# Designing an antibody Fv against an archaeal small nuclear ribonucleoprotein

The chemical problem at this site was to satisfy two different surfaces with one binder. On the target, an archaeal small nuclear ribonucleoprotein, strands carrying small polar and nonpolar side chains lay beside a loop that mixed charged residues, hydrophobic residues and glycines. All structures and effects on binding came from computer prediction, and none was measured.

Target sequence: MALRPFDLIHKSLNRVVTVKMKNGASFTGRMLSYDENLNLFLEDARELEVGGREFKSLVLKGGNIVCISPVE

Starting Fv: VH: QVQLQQSGAELARPGASVKLSCKATGYSFKYSFIQWVKQRPGQGMEWIGAIYPLFDIIRYTQKFKGKATLTADKSSSTAFMQLRSLASEDSAVYYCARLAVPPGGDLIDYWGQGTTLTVSS VL: QAVVTQESALTTSPGETVTLTCRSSTGAVTTSNNPNWVQEKPDHLFTGLIGGTSNRIPGVPARFSGSLIGDKAALTITGAQTEDEAIYFCALRHESNYVFGGGTKLTVL

Computed backbone of the complex, before any changes:
């Protein structure tokens, strides 16, 4: 049985993840849910830049995601 | 215990380059910024820049663009700052410090012991 | 080209409350400047105290608190102790860069 992308993302539910976007922006936040298109719903999210914006809730569109990295 | 251990004192001649190191232990190195600060006697502290090791997200203060280069080695949990074209005004104590970015605001929480650089003419 | 200004020196006594301030040349200090307070003790021993305006860093004694007072960031030490004798720096974020103040030398007699 091969590990699929959904399996790794599912294991990240309710965990802090770091997400790199196609446009070069990166975000961190606690992943509350995802859908079949890999749209992610993050809580307490933040742009990963010095002075990056904070978001109480943030949806990241799956088509714009390069990679998702769980934070321990 | 979060610890940042910096490399030892450096003596350099004008025009040379040096590479300072900052080894992190006690936390997940790749998921926090490491920033660098310059302190000269009587000159206060100057923020040089920061690096987020996971994705090599780097910010420099304009004064240090071209002077400083920040890198990180995730496998050794070590951040580096290279200073080029050294001159007498580069003589200073250089600190690394963690910049944590939790919800609610940044924390400049843990500091290295400093590395003294002397550029002799 | 922001300049961050702090009192150069303050004197207090054990048990007294003392407040250090941090002003920006660009205008009123707000939470978006993300004030941080750092303590320097002899032999270049730097310790973070407060970040995000008022968030105490874990392990920092409860007598240290951060706030905004008027147009300035403030560090208040409630019930100063002799070991609090140190230099205190504030750092403010401007355009994704931190700018440090000149430091306040606190003497506790």
């Amino acid at each position: 049985m091969a590990l699929r992308p959904f399996d790794l993302i599912h294991k990240s539910l309710n965990r802090v993840v770091t997400v790199k976007m196609k446009n070069g922006a990166s975000f961190t936040g606690r992943m509350l849910s995802y859908d079949e298109n890999l749209n992610l719903f993050l809580e307490d999210a933040r742009e990963l830049e010095v002075g990056g914006r904070e978001f109480k809730s943030l949806v990241l569109k799956g088509g714009n995601i390069v990679c998702i990295s769980p934070v321990e | 215990q979060v610890q940042l251990q910096q490399s030892g004192a450096e003596l350099a001649r004008p025009g040379a380059s040096v590479k300072l190191s900052c080894k992190a232990t006690g936390y997940s190195f790749k998921y926090s910024f490491i920033q660098w600060v310059k302190q000269r006697p009587g000159q206060g502290m100057e923020w040089i820049g920061a690096i987020y090791p996971l994705f090599d997200i780097i910010r420099y203060t304009q004064k240090f663009k071209g002077k400083a280069t920040l890198t990180a080695d995730k496998s050794s949990s070590t951040a580096f700052m290279q200073l080029r074209s050294l001159a007498s005004e580069d003589s200073a104590v250089y600190y690394c410090a963690r910049l944590a970015v939790p919800p609610g605001g940044d924390l400049i929480d843990y500091w290295g012991q400093g590395t003294t650089l002397t550029v002799s003419s | 080209q922001a300049v961050v200004t702090q009192e150069s020196a303050l004197t207090t006594s054990p048990g007294e409350t003392v407040t250090l301030t941090c002003r920006s040349s660009t205008g009123a200090v707000t939470t978006s400047n993300n004030p941080n307070w750092v303590q320097e003790k002899p032999d270049h021993l730097f310790t973070g105290l407060i970040g995000g305006t008022s968030n105490r860093i874990p392990g920092v004694p409860a007598r240290f608190s951060g706030s905004l007072i008027g147009d300035k960031a403030a560090l208040t030490i409630t019930g100063a102790q002799t070991e609090d004798e140190a230099i205190y720096f504030c750092a403010l974020r401007h355009e994704s860069n931190y700018v440090f103040g000149g430091g306040t030398k606190l003497t506790v007699l």

Residues are numbered sequentially along each chain, without an antibody numbering scheme. The parent sequence means the best design up to that point.

## 1. Heavy-chain L54F + P103G

With heavy-chain L54F + P103G, the binder was predicted to underperform the parent sequence. Leu54 in CDR-H2 had rested against target Thr18, and Pro103 in CDR-H3 against target Asp44. The variant could not be placed reliably, so either the bulkier ring or a more flexible loop may have been responsible.

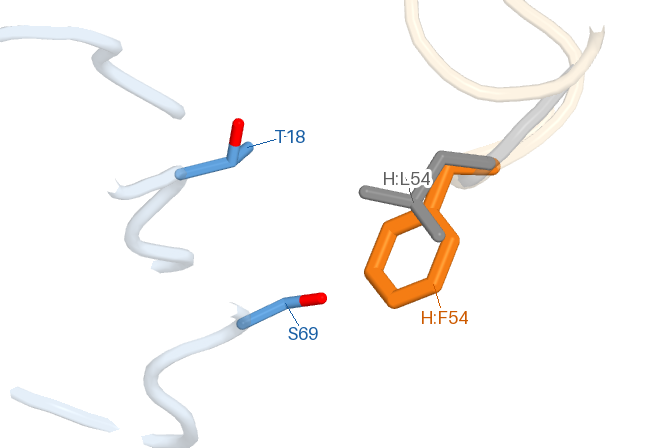
Heavy-chain L54F, overlaid on the parent's pose near target Thr18 and Ser69, with the old side chain gray, the new one orange and target residues blue. In every panel, a dashed line is a polar contact in that particular model; the discussion ignores those that don't recur across predictions.

## 2. Heavy-chain F55S + light-chain S96N

The binder was altered by heavy-chain F55S + light-chain S96N. Its predicted grip loosened greatly, and its position became uncertain. Phe55 had covered target Thr18, Lys20, Ser26 and Cys67, a patch probably too broad for serine. Asparagine may also have disturbed the hydrogen bond from Ser96 in CDR-L3 to the target's Val50 backbone.

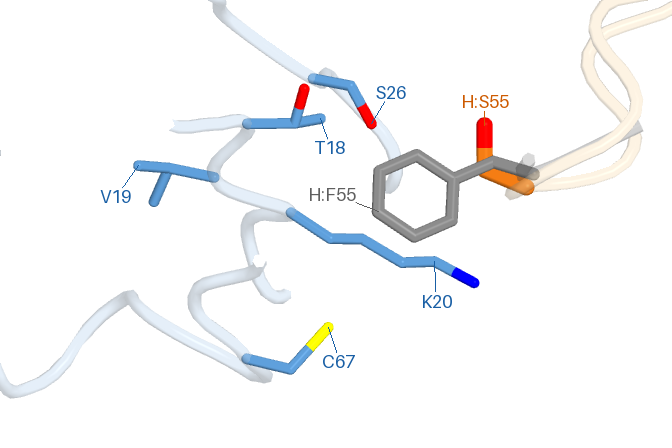
Heavy-chain F55S with target Thr18, Val19, Lys20, Ser26 and Cys67.

## 3. Heavy-chain F33Y + L99K

By the model's reckoning, heavy-chain F33Y + L99K bound far more weakly than the parent sequence. Phe33 in CDR-H1 had lain against target Glu49 and Val50, and Leu99 in CDR-H3 also met Val50. No dependable pose emerged, but burying lysine's charge beside a valine would plausibly be costly.

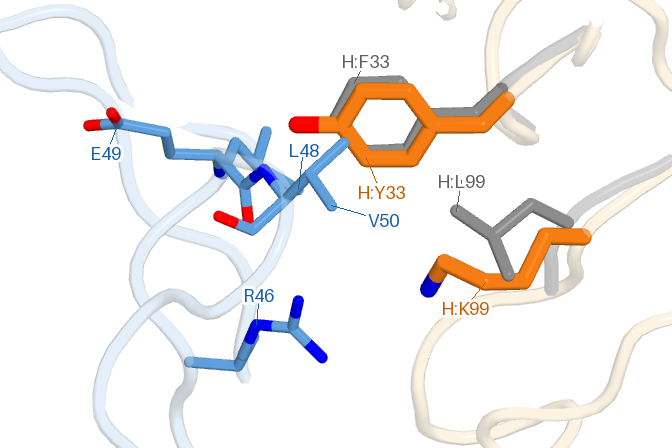
Heavy-chain F33Y + L99K, overlaid on the parent's pose near target Arg46, Leu48, Glu49 and Val50.

## 4. Heavy-chain S28G + Y52F + L99V + light-chain S96A

When heavy-chain S28G + Y52F + L99V + light-chain S96A was assessed, it fell far below the parent sequence in predicted binding. Ser28 had only grazed target Glu72, whereas Tyr52 contacted target Leu48, and Leu99 and Ser96 met target Val50. Every change trimmed a side chain, and alanine lacked serine's hydrogen-bonding hydroxyl. Without a trustworthy pose, the losses could not be separated.

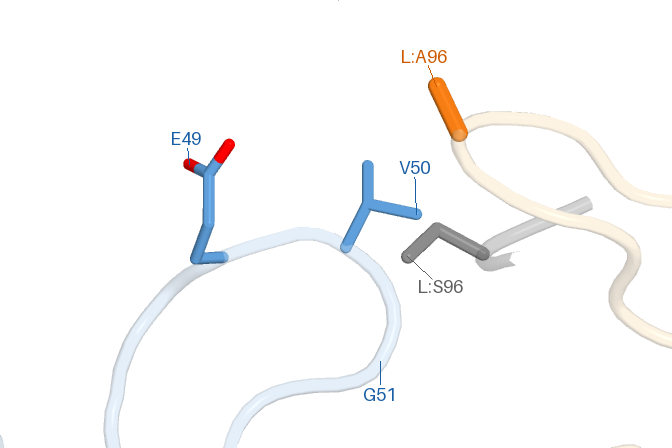
Light-chain S96A with target Glu49, Val50 and Gly51.

## 5. Heavy-chain L99I + light-chain Y98W

Heavy-chain L99I + light-chain Y98W loosened the predicted grip and left the binding geometry unresolved. Both original residues had pressed against target Val50. Since the replacements were also hydrophobic, the fit around this valine may have depended on shape as well as on nonpolar character.

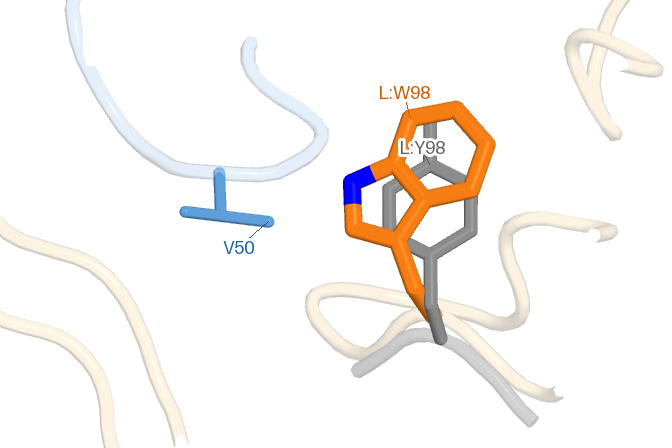
Light-chain Y98W with target Val50.

## 6. Heavy-chain L54I + L99Y + D106G + light-chain S96I

The heavy-chain L54I + L99Y + D106G + light-chain S96I variant was computed to be a much weaker binder than the parent sequence. Glycine removed the carboxylate with which Asp106 had paired with target Arg46. The other changes reshaped the contact with target Thr18 and put larger groups beside target Val50. No pose was firm enough to show which mattered.

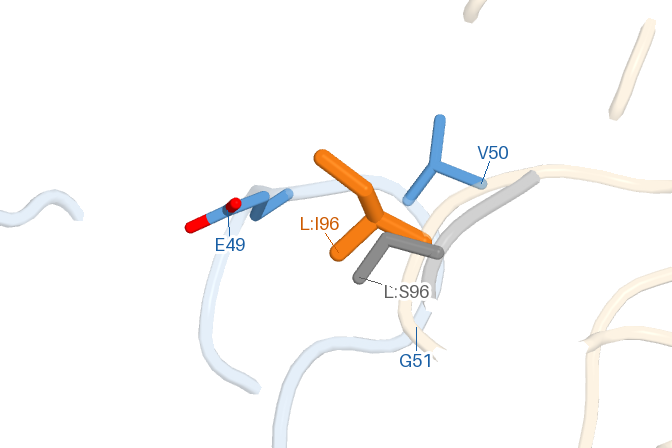
Light-chain S96I, overlaid on the parent's pose near target Glu49, Val50 and Gly51.

## 7. Heavy-chain Y31H + F33Y + light-chain N34H + R93V

With heavy-chain Y31H + F33Y + light-chain N34H + R93V, the binder was predicted to outperform the parent sequence by a wide margin. All four changes were carried forward.

Heavy-chain His31 kept tyrosine's hydrogen bonds to target Ser69 and the Pro70 backbone, and its contact with Val71. Tyr33 still met target Val50 and added a hydrogen bond to the Leu48 backbone, which phenylalanine's side chain could not make. Light-chain Asn34 had made no lasting contact, but His34 bonded to the backbone of target Gly51 and Gly52. Val93 stayed against Gly51 while removing a positive charge near target Arg46.

Elsewhere, heavy-chain Phe55 extended to target Val19 and Leu48, and the Pro102 backbone bonded to Arg46. Heavy-chain Trp47 and light-chain Ser96 lost their contacts with Val50. New backbone bonds and reduced repulsion probably outweighed these losses, though no single change could be credited.

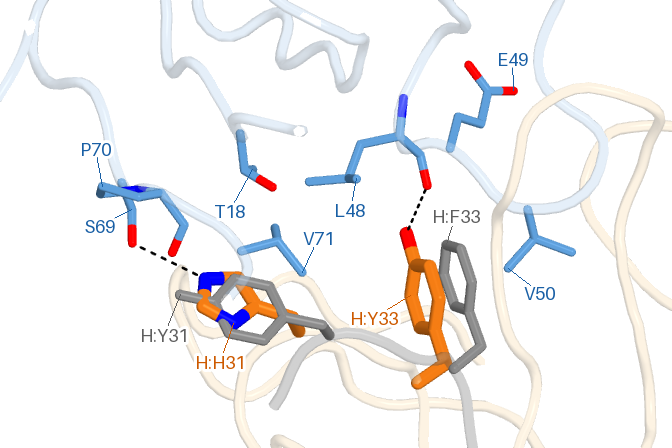
Heavy-chain Y31H + F33Y with target Leu48, Glu49, Val50, Ser69, Pro70 and Val71.

## 8. Heavy-chain Y33R + Y52H + P102L + light-chain V93A

The binder next received heavy-chain Y33R + Y52H + P102L + light-chain V93A. Its modelled grip weakened sharply, with no settled pose. Both tyrosines had engaged target Leu48, and Val93 had touched target Gly51. Replacing the rigid Pro102 may also have freed the backbone that bonded to target Arg46.

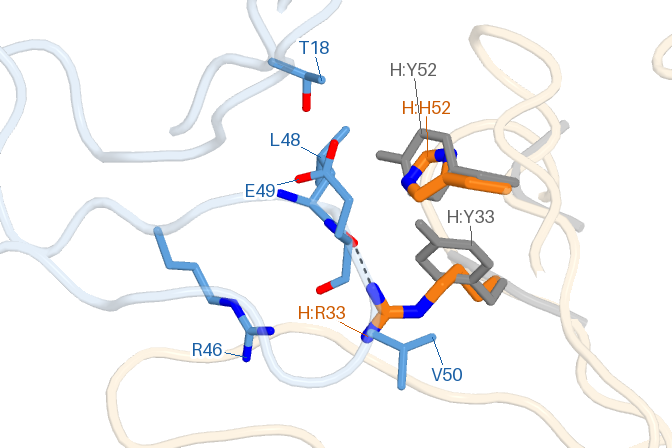
Heavy-chain Y33R + Y52H with target Thr18, Arg46, Leu48, Glu49 and Val50.

## 9. Heavy-chain Y52W + G105D

According to the model, heavy-chain Y52W + G105D bound far more weakly than the parent sequence. Trp52 kept the contact with target Leu48, but Asp105 gave up glycine's backbone bond to target Glu54 and only brushed Arg46. The bonds from heavy-chain Gly104 to Glu54 and Pro102 to Arg46 also vanished, as did Leu54's contact with Thr18. An acid placed near Glu54 may have displaced CDR-H3.

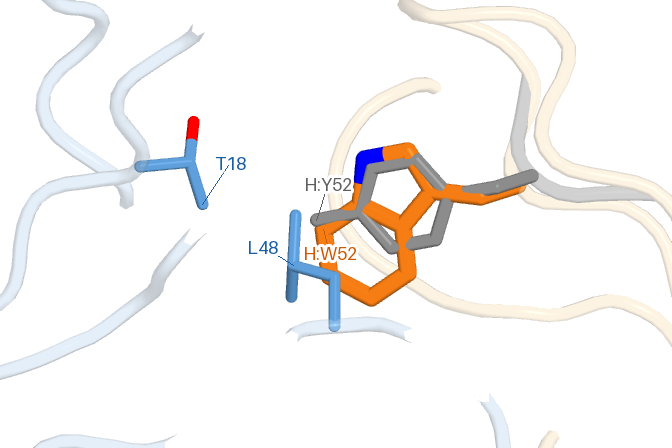
Heavy-chain Y52W with target Thr18 and Leu48.

## 10. Heavy-chain F55M + I57L + G104N + D106N

On assessment, heavy-chain F55M + I57L + G104N + D106N trailed the parent sequence badly in predicted binding. The changes removed the ring over the target's strands, reshaped a contact with target Leu48, replaced a glycine bonded to Glu54 and neutralized the partner of Arg46. The variant's placement was too uncertain to apportion the cost.

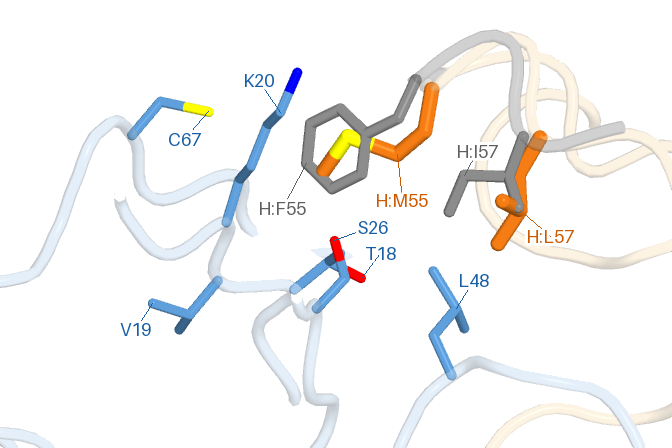
Heavy-chain F55M + I57L with target Thr18, Val19, Lys20, Ser26, Leu48 and Cys67.

## 11. Heavy-chain L54E + light-chain H94Y

Heavy-chain L54E + light-chain H94Y tightened the predicted grip, and this design became the parent sequence. Where Leu54 had touched target Thr18, the glutamate lay against target Ser69 and hydrogen-bonded to it. Heavy-chain Phe55 also reached Ser69, while light-chain Val93 and Ser96 regained contact with target Val50.

A carboxylate suits a serine hydroxyl, offering a bond unavailable to the phenylalanine and isoleucine tried earlier. Neither histidine nor tyrosine at light-chain position 94 held a steady target contact, but an indirect contribution remained possible.

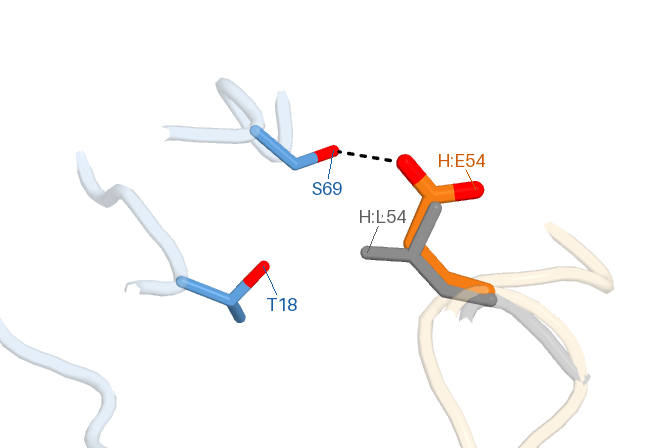
Heavy-chain L54E with target Thr18 and Ser69.

## 12. Heavy-chain H31F + F55Y + light-chain V93R + S96G

The model rated heavy-chain H31F + F55Y + light-chain V93R + S96G a far weaker binder than the parent sequence and could not position it reliably. Phe31 lacked a polar group for target Ser69, and Tyr55 added a hydroxyl to a closely surrounded ring. Arg93 restored the charge that had sat near target Arg46, while Gly96 removed a serine then bonded to target Glu49 and Val50. Any of these could have contributed.

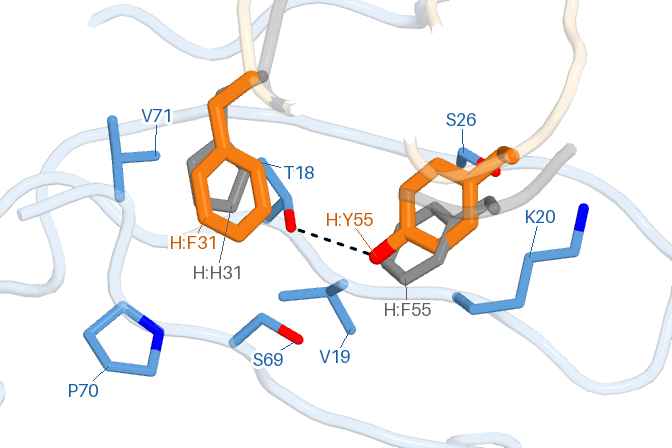
Heavy-chain H31F + F55Y with target Thr18, Val19, Lys20, Ser26, Ser69, Pro70 and Val71.

## 13. Heavy-chain Y33K + light-chain S96Y

With heavy-chain Y33K + light-chain S96Y, the binder was expected to underperform the parent sequence. Lys33 bonded to the backbone of target Leu48 and Glu49 but lost tyrosine's packing against Leu48. Tyr96 traded serine's bonds to target Glu49 and Val50 for one to Glu47. Heavy-chain Tyr52 gained a bond to Thr18, while Ile57 left Leu48 and Pro102 lost its bond to Arg46. The new polar contacts apparently did not repay these losses.

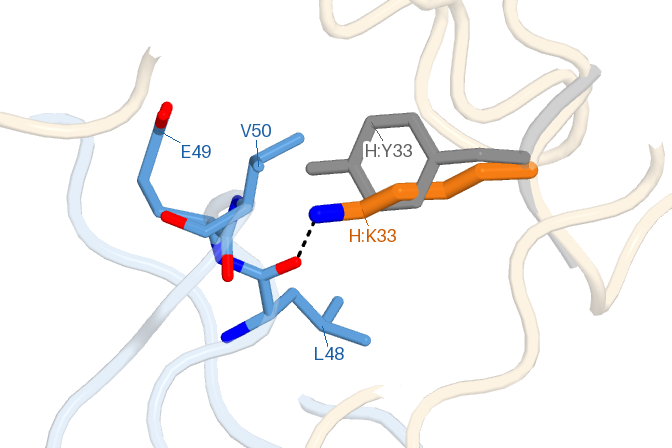
Heavy-chain Y33K with target Leu48, Glu49 and Val50.

## 14. Heavy-chain Y33D + D106P

The binder was changed by heavy-chain Y33D + D106P. Its computed grip slackened severely, leaving no credible pose. Asp33 substituted a short acid for the ring against target Leu48 and Val50, close to the acidic Glu49. Proline could not reproduce Asp106's salt bridge to target Arg46 and probably also cost its bond to the Gly51 backbone.

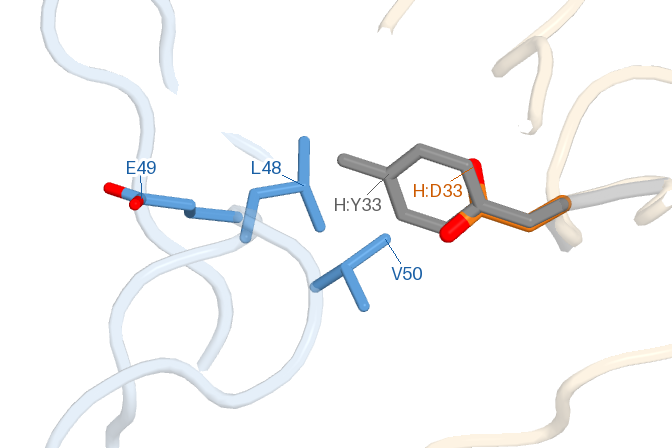
Heavy-chain Y33D, overlaid on the parent's pose near target Leu48, Glu49 and Val50.

## 15. Heavy-chain Y33V + G104Y

In the prediction, heavy-chain Y33V + G104Y was a much weaker binder than the parent sequence. Tyr104 preserved the backbone bond to target Glu54, but Val33 scarcely reached target Leu48, losing both the hydrogen bond and the Val50 contact. Heavy-chain His31 moved from target Ser69 and Val71 to Val16 and Val17, and Phe55 left Ser26, suggesting that the binder had shifted.

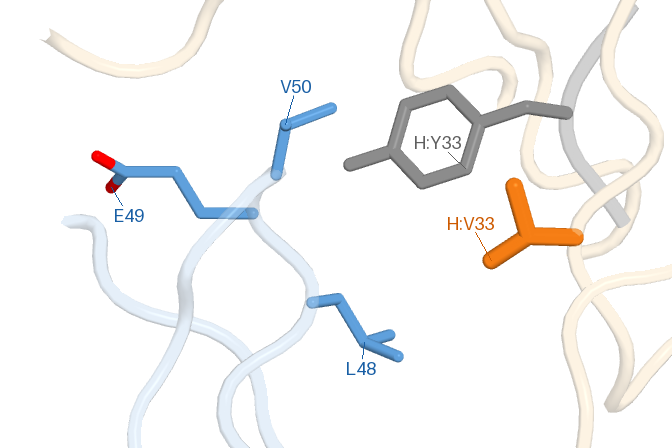
Heavy-chain Y33V with target Leu48, Glu49 and Val50.

## 16. Heavy-chain S28N + A50P + Y52H + F55G

Once assessed, heavy-chain S28N + A50P + Y52H + F55G came out far behind the parent sequence in modelled binding. Pro50 made fuller contact with target Val50 than alanine had, but Asn28 lost a marginal contact with Val71 and His52 only skimmed Leu48. Gly55 retained none of phenylalanine's contacts, and heavy-chain His31 and Glu54 both lost target Ser69. The ring may have helped to hold those polar partners in place.

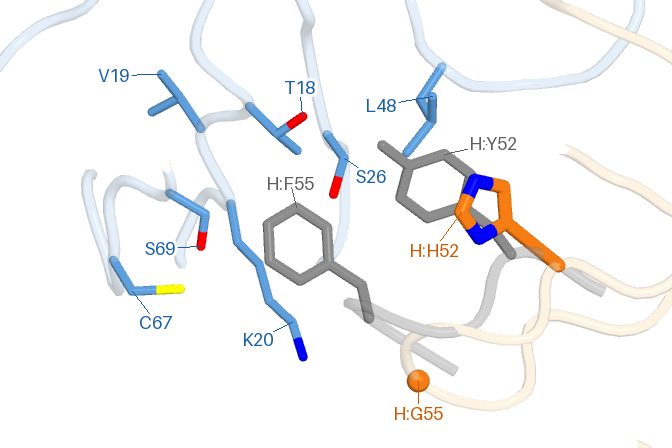
Heavy-chain F55G + Y52H with target Thr18, Val19, Lys20, Ser26, Leu48, Cys67 and Ser69.

## 17. Light-chain S32Y + H34L

Light-chain S32Y + H34L loosened the predicted grip. Ser32 had lightly touched target Gly51, whereas Tyr32 found no steady partner. Leu34 still lay against Gly51 but could not make histidine's bond to the Gly52 backbone. Heavy-chain Leu99 and light-chain Val93 also left target Val50, and heavy-chain Pro102 lost Arg46, suggesting a poorer fit around the whole loop.

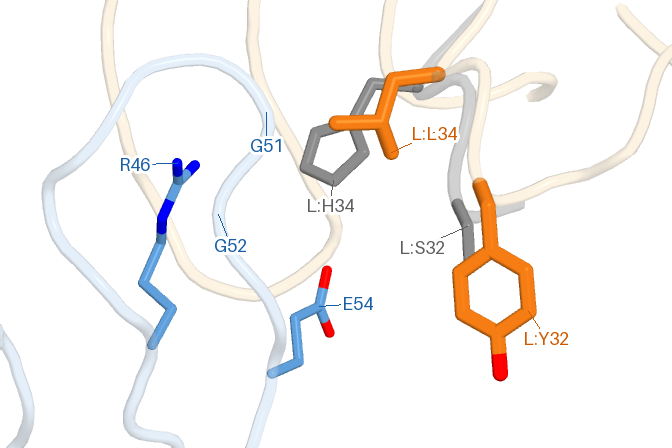
Light-chain S32Y + H34L with target Arg46, Gly51, Gly52 and Glu54.

## The final design

Design 11 was the best overall, with a confidently modelled interface and much stronger predicted binding than the starting Fv. It carried heavy-chain Y31H + F33Y + L54E and light-chain N34H + R93V + H94Y.

Final sequence: VH: QVQLQQSGAELARPGASVKLSCKATGYSFKHSYIQWVKQRPGQGMEWIGAIYPEFDIIRYTQKFKGKATLTADKSSSTAFMQLRSLASEDSAVYYCARLAVPPGGDLIDYWGQGTTLTVSS VL: QAVVTQESALTTSPGETVTLTCRSSTGAVTTSNHPNWVQEKPDHLFTGLIGGTSNRIPGVPARFSGSLIGDKAALTITGAQTEDEAIYFCALVYESNYVFGGGTKLTVL

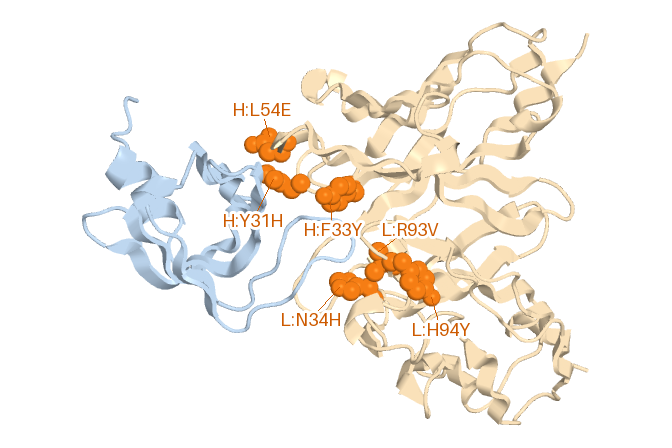
The final complex, with the target pale blue, the binder pale orange and side chains that differ from the start as orange spheres.

## What the target wanted from a binder

Because changes were always combined, preferences at single positions remained inferences. On the target's strands, the predictions favored phenylalanine at heavy-chain position 55, flanked by hydrogen-bonding His31 and Glu54 at target Ser69.

Around target Leu48 and Val50, they favored closely fitted aromatic and aliphatic groups: heavy-chain Tyr33, Tyr52, Ile57 and Leu99, with light-chain Val93 and Tyr98. The loop's exposed backbone suited polar partners, supplied by heavy-chain Tyr33 and light-chain His34 and Ser96. Its charged residues were met by heavy-chain Asp106 and the Pro102 backbone at target Arg46, and by the Gly104 and Gly105 backbone at target Glu54.

The predictions disfavored designs that replaced heavy-chain Phe55, Tyr52, Leu99 or Asp106, even conservatively, or put a small or charged residue at heavy-chain position 33. They also argued against like charges near target Arg46 or Glu54, and against giving up hydrogen bonds to the loop's backbone.